# Fitting a nanobody to an FCP1 homology domain

How does one small binder cover a surface that is both greasy and charged? This site on an FCP1 homology domain-containing protein from Dyella combines hydrophobic helices, a strand with exposed backbone, and acidic loops. A binder has to bury the nonpolar patches without leaving nearby polar groups short of partners.

Target sequence: MILYLDFDGVLHAEDVALDAQHRPFLRGPGTLFEHADCLATALAPYPQVAIVLSTNWVRVKSFRYAVQRLPLELRRRVIGATWHSRFAVQDELHFWWLHSASRYDQIVGDVSRRRPRWWLALDDDAHGWPASALAHLVHCDSQHGLGEPRALRQLEERLAAQCAARPSAP

Starting nanobody: EVQLVESGGGLVQAGGSLRLSCAASGFTFDDDFDGWYRQAPGKQRVVVASIDSSDFTAYPDSVKGRFTISRDNAKNTVYLQMNSLKPEDTAVYYCAKLSEEYMGRLHWGQGTQVTVSS

A model of the two together, with the target as the first chain:
Amino acid sequence: MILYLDFDGVLHAEDVALDAQHRPFLRGPGTLFEHADCLATALAPYPQVAIVLSTNWVRVKSFRYAVQRLPLELRRRVIGATWHSRFAVQDELHFWWLHSASRYDQIVGDVSRRRPRWWLALDDDAHGWPASALAHLVHCDSQHGLGEPRALRQLEERLAAQCAARPSAP
Amino acid sequence: EVQLVESGGGLVQAGGSLRLSCAASGFTFDDDFDGWYRQAPGKQRVVVASIDSSDFTAYPDSVKGRFTISRDNAKNTVYLQMNSLKPEDTAVYYCAKLSEEYMGRLHWGQGTQVTVSS
């Protein structure tokens, strides 16, 4: 099982910028990664759940930098990211299509490569999600992320449903 | 605060021309990508012009040769020159800026209506 994990609007509020030293900060109230521990707690019953990062932090900073921001309990689950540096070798127009593509399109591109038996996305961007795929989305409010009890409860319900419904092979 | 403001839209007859402008504020870095998108009624928003930090430009075939993107970094303004307009070009036009300063977010203007009458 794979959880596709966004940072901005999920683990903290959406409005993140870089300072003059290229360090990320929230432009509004809150603290970066303030909801990471509640995600770790929600995943604790499900050691089989791996994380793929679906965040711009991978492209803007690096994969290693993004992973290192997470607490250990989440970091050890990370197996990759939806963005990869070889996407940057394509022409300029394809680059714009890729960056303007819906978050859904970015995630299902990775799903088609990894072919997980089950997957969820944790994201504040619902644009471009077809109705048939909304069962895979735990949609967060951009300001509150997983700090909103409804989003956290939905995540817990979706994890329980998927993990209980899947008979694991030995 | 970050802001993109489009101007120059309006009604024009087929075969005519319009020039759109996009004034940007709240950006300190100069390594951004700029683009113009359009959205026709009932359709998805699609890119029609892009320019990178090195002034390399790209266009889809539907507008190539008719549309020209340009940028004046001293004025923090991006332009779209639209020539030989067709009724199919009728849409709301948005400028967009992909900003590393804001964690790779794609920022949008509010849009400007372009209507091409037959």

Residues are numbered sequentially along each chain, without an antibody numbering scheme. All structures and binding changes here are computed predictions, not laboratory observations.

Initially, the binder's CDR3 loop lies along target residues D15 to L18, while binder F33, Y37 and S50 gather around target W96. Each variant is compared with its parent, the best design so far.

## 1. F33W and D34F

In CDR1, binder F33 rests against target F95 and W96, and binder D34 grazes that tryptophan. With both enlarged, the variant ranks worse and the parent stays. No reliable pose emerges, so crowding by the larger rings is only a possible explanation.

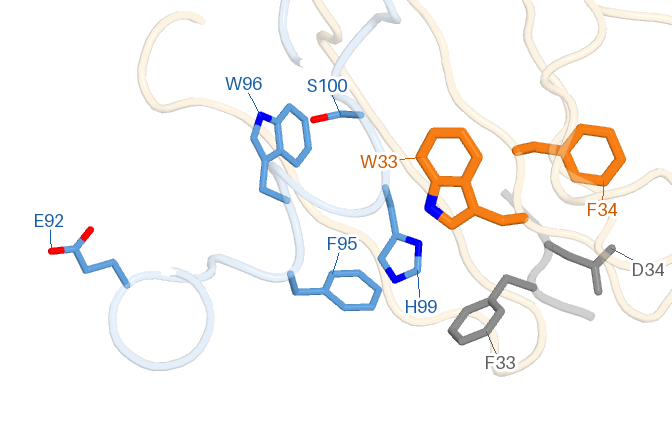
F33W and D34F near target F95 and W96, with old side chains gray, new ones orange and target residues blue. Dashes in these pictures mark polar contacts in a single prediction; the discussion ignores those that don't recur across predictions.

## 2. F33L, Y102F and M103V

The CDR1 ring at 33 becomes leucine, alongside edits in CDR3. Binder Y102 touches target A17 and R27. Binder M103 nestles among target V16, L18, P24, W57 and V60, and its backbone hydrogen-bonds to target N56.

Computed binding goes down sharply, and the edits are dropped. The pose is uncertain, but short, branched valine may be unable to fill the space that methionine reaches.

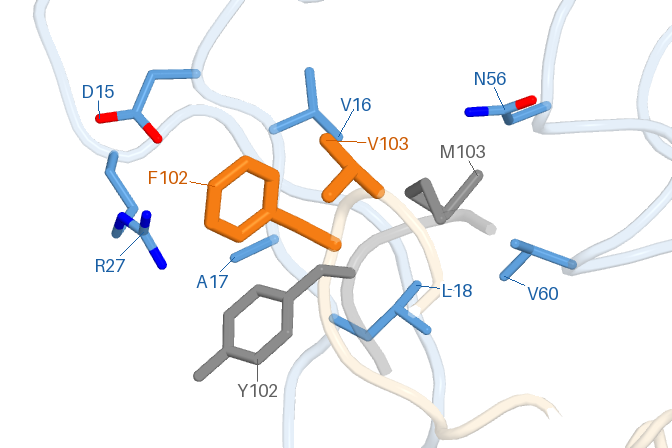
M103V and Y102F with target V16, A17, L18, R27 and V60.

## 3. F29S and D34L

Binder F29, in CDR1, covers target L18 and H22, while binder D34 only skims target W96.

The variant underperforms in silico and is set aside. Neither new residue keeps a lasting contact, and binder F56 and A58 lose touch with target E92. Giving up the aromatic cover at 29 plausibly contributes.

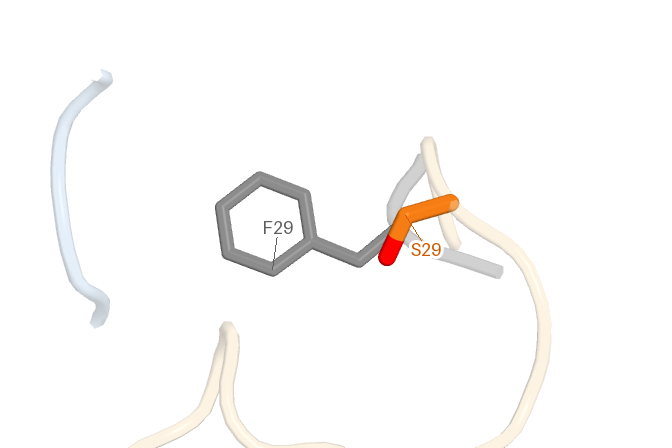
F29S, with the old binder laid onto the new pose.

## 4. F33I and M103V

Branched aliphatic side chains replace binder F33, beside target F95 and W96, and binder M103, in the hollow around target W57.

The calculation strongly disfavors the pair, leaving the parent in place and giving no trustworthy pose. M103V is shared with variant 2, which casts suspicion on it, although position 33 changes both times.

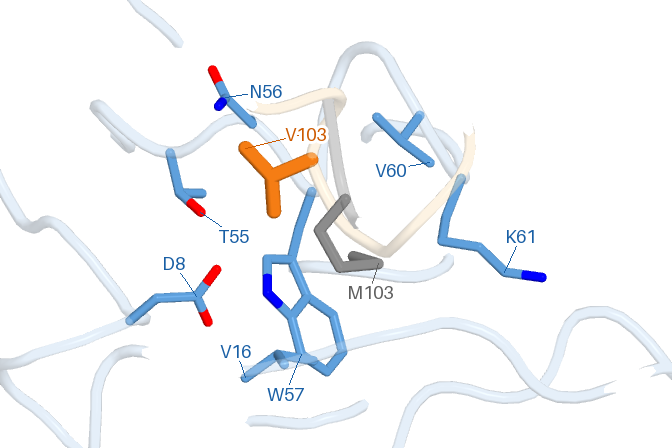
M103V laid onto the parent's pose, among target V16, N56, W57 and V60.

## 5. F33Y and A58Y

Binder F33 contacts target F95 and W96, and binder A58, in CDR2, sits against target E92 and L93. Both become tyrosine.

This variant ranks better and becomes the parent. The pose shifts: binder Y33 meets target L98, and binder Y58 and V47 meet target F95. Binder Y37 and S50 leave target W96, with the serine moving to target H99. Binder D52 also escapes the like charge of target E92. New packing and reduced repulsion may both help.

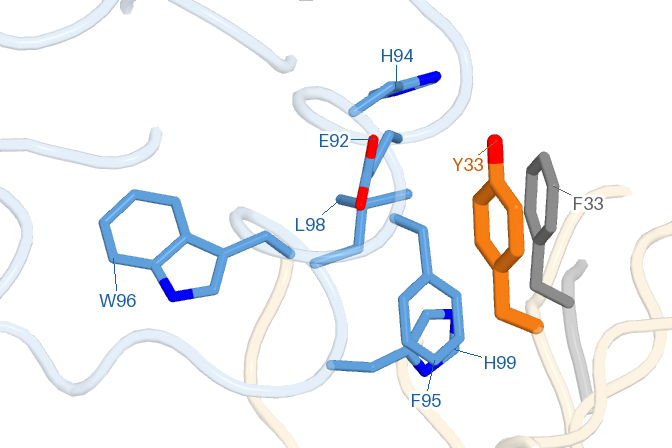
F33Y with target F95, W96, L98 and H99.

## 6. S50Y and G104T

Binder S50, in CDR2, lies against target H99. Binder G104, in CDR3, brushes target N56, R59 and V60.

The predicted effect is strongly negative, and neither edit is kept. The binder cannot be placed with confidence. These small residues may occupy gaps too narrow for their replacements.

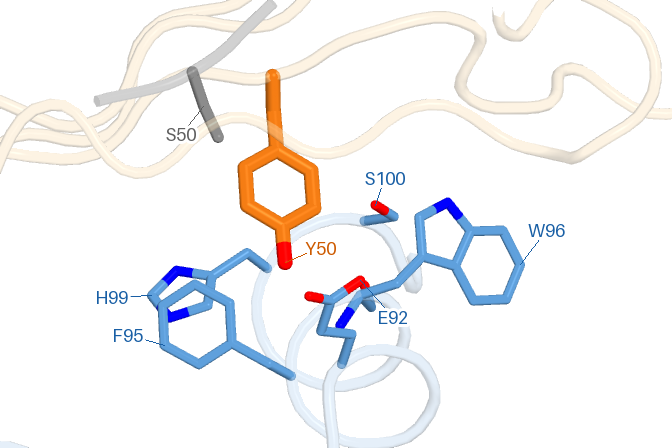
S50Y near target F95, W96 and H99.

## 7. Y58A and L98S

Binder Y58, which touches target F95, returns to alanine. In CDR3, binder L98, which happens to touch the target's own L98, becomes serine.

Computed binding goes up, making this the parent. Binder A58 contacts target H99, and binder S98 has no regular partner. Target F95 gains binder F56 and loses binder V47. The contacts do not readily explain the gain.

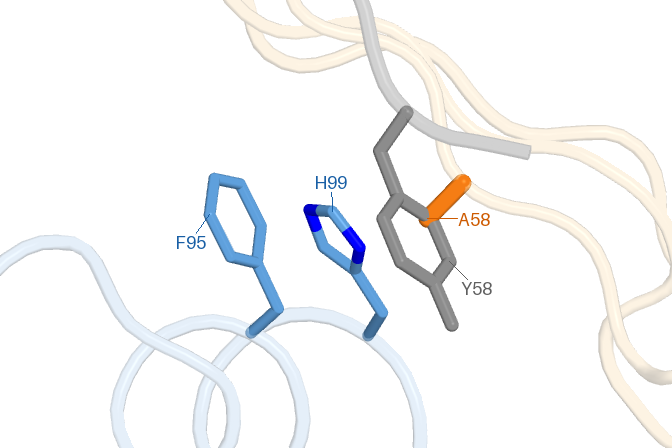
Y58A beside target F95 and H99.

## 8. A58Y, E100V and L106K

Binder A58 sits against target H99. In CDR3, binder E100 leans on target V60, and binder L106 has no persistent contact.

The variant outperforms its parent in silico, and all its edits carry forward. Binder Y58 spans target F95 and H99, binder V100 stays on target V60, and binder K106 hydrogen-bonds to the backbone of target L98. Binder Y33 bonds to that backbone too, while binder Y37 and V47 engage target H99. Valine plausibly suits its nonpolar neighbor, and lysine adds a far-reaching donor, but their contributions cannot be separated.

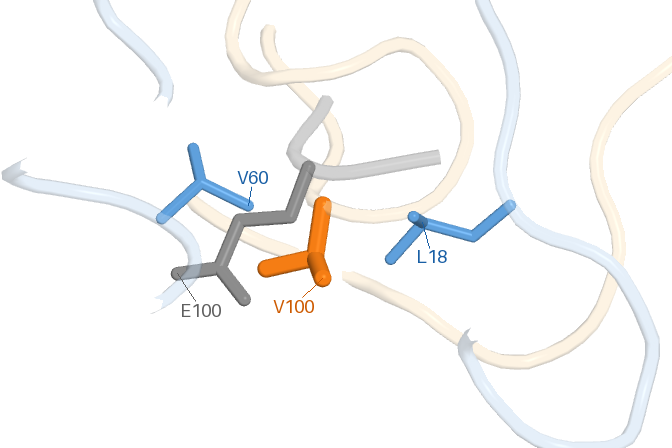
E100V with target L18 and V60.

## 9. D32E and R105V

Binder D32, in CDR1, forms a salt bridge with target R59. Binder R105, in CDR3, forms another with target D15 and hydrogen-bonds to the backbone of target E14 and V16.

The result ranks far worse and is discarded. There is no dependable pose to inspect, but glutamate preserves the charge at 32, whereas valine offers none of arginine's polar chemistry. R105V is therefore the likelier cause.

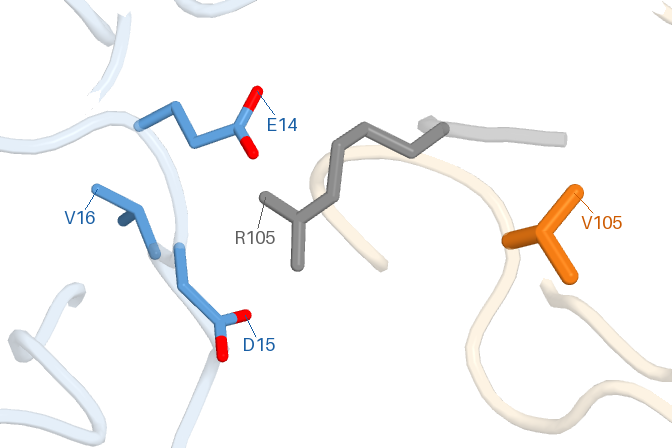
R105V beside target E14, D15 and V16.

## 10. V100D and E101S

Binder V100 touches target V60, and binder E101 shares a backbone-to-backbone hydrogen bond with target L18.

The calculation disfavors these edits, so the parent stands. Binder S101 keeps the backbone bond, and binder D100 gains a salt bridge to target R59. However, binder D32 loses its bridge to that arginine, and binder Y33 loses its bond to target L98. The new ion pair may merely replace an existing one.

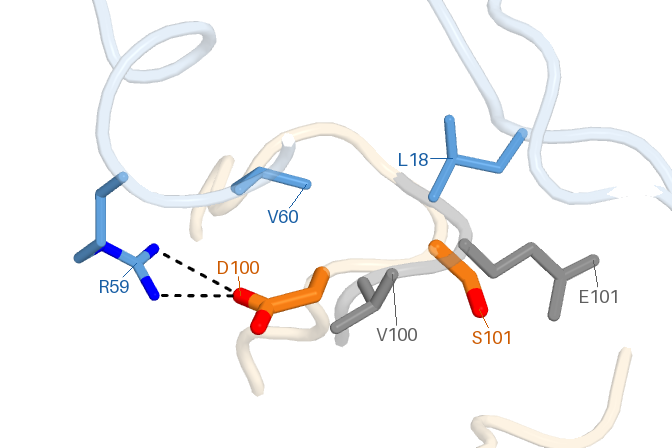
V100D and E101S with target L18, R59 and V60.

## 11. D32S and Y33H

Binder D32 pairs with target R59. Binder Y33 lies against target L98 and H99, hydrogen-bonding to the leucine's backbone.

The predicted effect is positive, and this becomes the parent. Binder S32 makes no stable contact, but binder H33 hydrogen-bonds to target R59 while still touching target L98. Binder D52 gains a bond to target H94 and contact with target F95, and binder Y37 bonds to the backbone of target H99. Histidine's compact polar ring may cover both packing and hydrogen bonding, making the salt bridge dispensable.

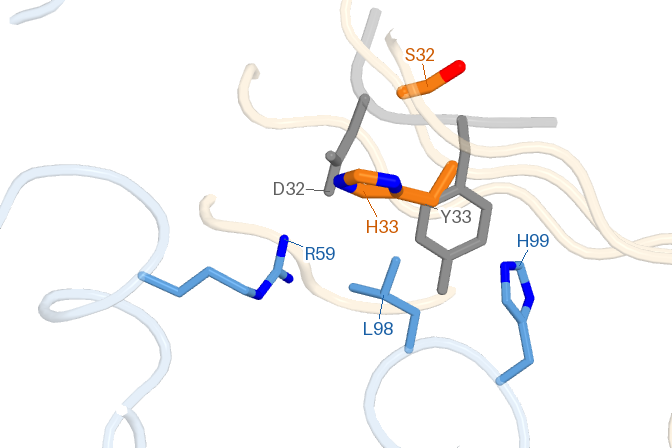
Y33H and D32S near target R59, L98 and H99.

## 12. T57Y and E101I

Binder T57, in CDR2, just reaches target F95, while binder E101 bonds through its backbone to target L18.

Computed binding goes down, and the parent is retained. Binder Y57 finds no steady partner. Binder I101 preserves the backbone bond, but binder F29 leaves target L18 and H22, and binder V47 leaves target H99. The cost seems to arise indirectly, through altered seating.

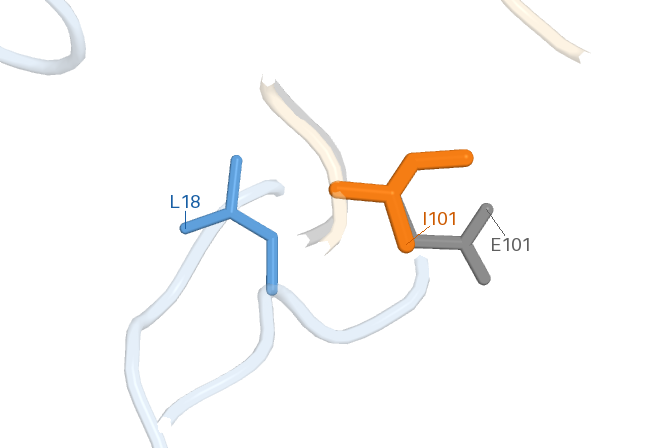
E101I beside target L18.

## 13. D52S and Y58A

In CDR2, binder D52 hydrogen-bonds to target Q90 and H94, and binder Y58 to target E92. Both also touch target F95.

This pair underperforms in silico and is not kept. Binder S52 retains only the contact with target F95, binder A58 disengages, and binder Y37 and V47 lose contacts with target H99. Y58A was part of a gain in variant 7, so either D52S carries the cost or the tyrosine matters more in this parent.

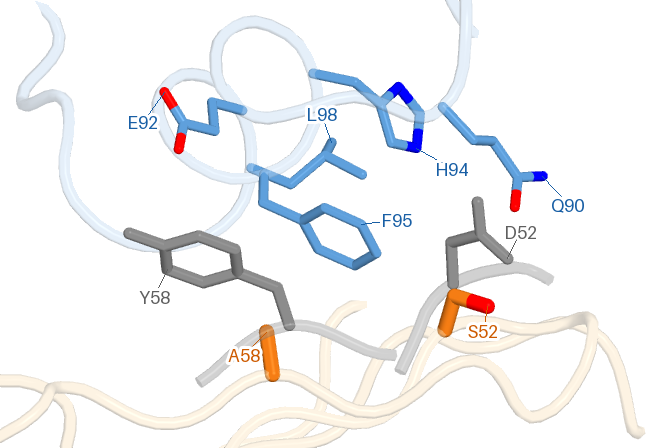
D52S and Y58A with target Q90, E92, H94 and F95.

## 14. D34L, V100Y and E101Y

Binder D34 lightly touches target H99, binder V100 rests on target V60, and binder E101 pairs with the backbone of target L18.

The variant ranks far worse and is dropped, with its pose unresolved. Adjacent tyrosines may overcrowd CDR3. Hydrophobic replacements for binder D34 also accompanied losses in variants 1 and 3, so that aspartate may matter more than its contacts suggest.

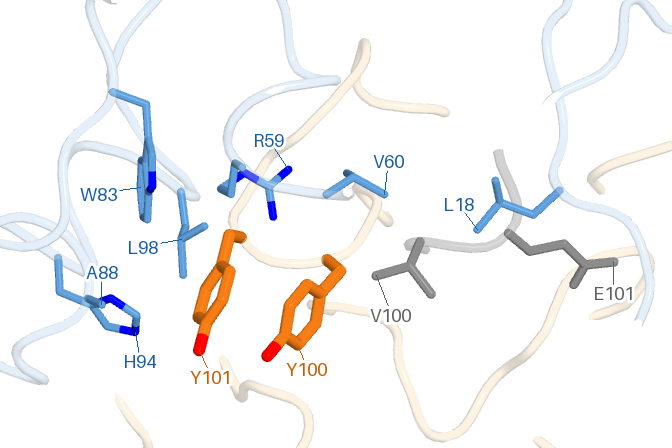
E101Y and V100Y laid onto the parent's pose, near target L18, R59 and V60.

## 15. S54R and Y102L

Binder S54, in CDR2, grazes target Q90, and binder Y102 lies across target A17 and R27.

The predicted effect is negative, leaving the parent unchanged. Binder R54 hydrogen-bonds to target Q90, and binder L102 keeps the tyrosine's partners. Yet binder F29 comes away from target L18 and H22, and binder Y37 loses a bond to target H99. Those losses may outweigh the added bond.

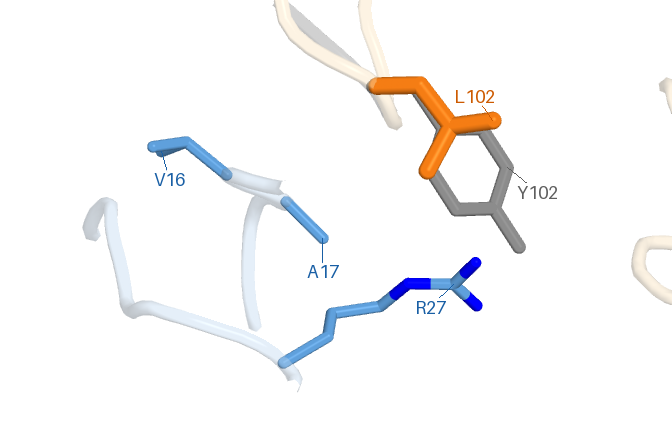
Y102L with target V16, A17 and R27.

## 16. D30S and F56R

Binder D30, in CDR1, has no consistent target contact. Binder F56, in CDR2, rests against target Q90.

The variant is disfavored by the calculation and set aside. Binder S30 stays unengaged, binder R56 forms a salt bridge with target D91, and the backbone of binder G104 bonds to target N56. Again, binder F29 loses its packing and binder Y37 a hydrogen bond, suggesting that the new attraction draws the binder out of position.

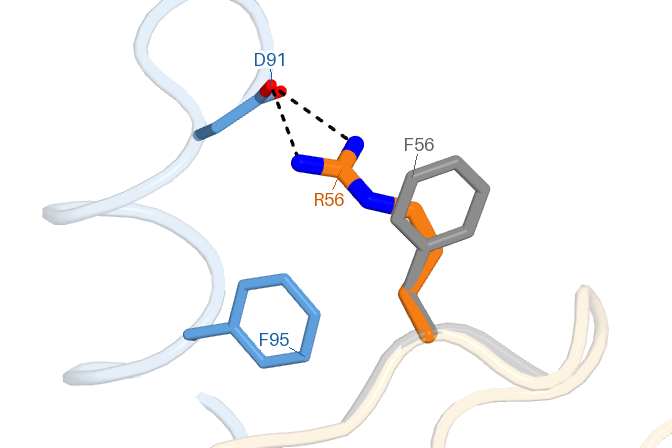
F56R near target D91 and F95, with the old binder laid onto the new pose.

## 17. S50T, F56M and R105P

Binder S50 touches target H99, and binder F56 touches target Q90. Binder R105 holds the charge of target D15 and the backbone of target E14.

Computed binding goes down steeply, so the parent remains. No convincing pose is found. As in variant 9, removing the arginine is a likely contributor, and proline could also distort the loop.

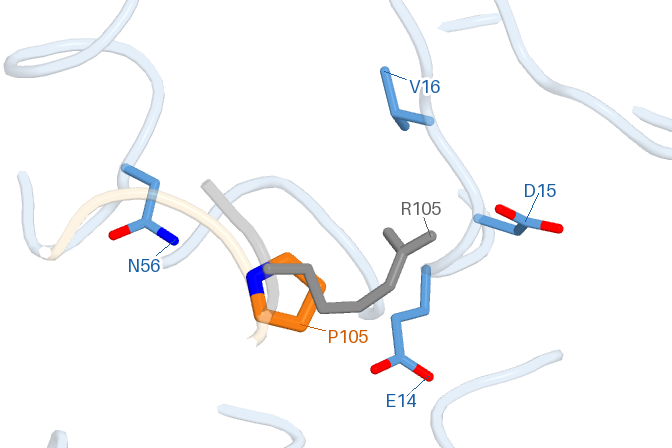
R105P laid onto the parent's pose, with target E14, D15 and V16.

## 18. S50M and G104N

Binder S50 sits against target H99, while binder G104 makes only glancing contact with target N56, R59 and V60.

The variant underperforms by a wide margin in silico and is not kept. Binder M50 reaches target W96 and H99, and binder N104 touches target V60. Meanwhile, binder H33 slides from target L98 to target H99, and binder F29 loses target L18 and H22. Together with variant 6, this suggests that at least one edited position has little room for bulk.

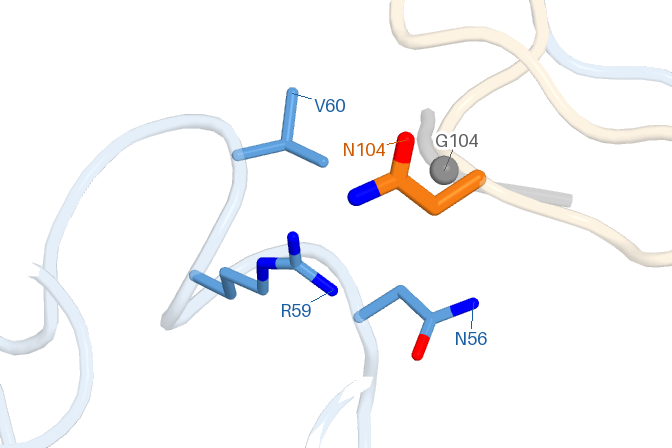
G104N beside target N56, R59 and V60.

## What this target wants from a binder

Variant 11 is the best overall and ranks far better than the start. It carries D32S, F33H, A58Y, L98S, E100V and L106K, and its interface is predicted with confidence.

Final sequence: EVQLVESGGGLVQAGGSLRLSCAASGFTFDDSHDGWYRQAPGKQRVVVASIDSSDFTYYPDSVKGRFTISRDNAKNTVYLQMNSLKPEDTAVYYCAKSSVEYMGRKHWGQGTQVTVSS

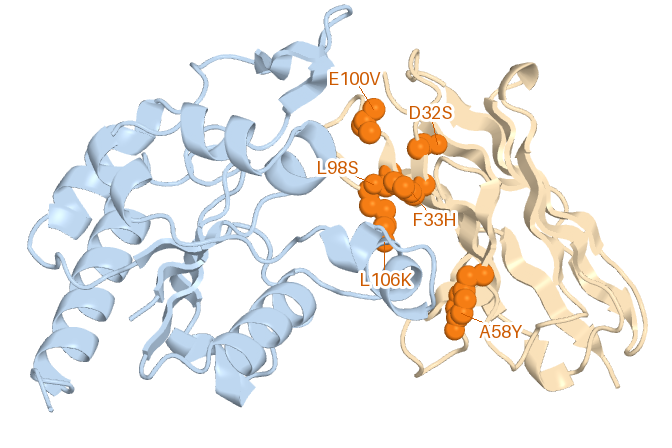
The final complex, with the target pale blue, the binder pale orange and side chains that differ from the start as orange spheres.

In CDR3, the predictions favor a long, flexible hydrophobe, binder M103, among target V16, L18, W57 and V60, and an arginine, binder R105, against target D15. The backbone of binder E101 pairs with target L18, flanked by a small nonpolar residue at binder position 100 and an aromatic one at 102. Binder F29 adds aromatic cover over target L18 and H22, a contact lost in many lower-ranked variants.

Toward the helices, the predictions favor side chains that can both pack and hydrogen-bond. Binder H33 links target R59 and L98, binder D52 and Y58 flank target F95, and binder Y37 and K106 bond to target H99.

The calculations argue against enlarging binder S50 and G104, making binder D34 hydrophobic, shortening binder M103 or replacing binder R105. Since the edits always came in groups, these preferences are inferences. Across the series, an added salt bridge or hydrogen bond is no guarantee of better predicted binding when established contacts slip elsewhere.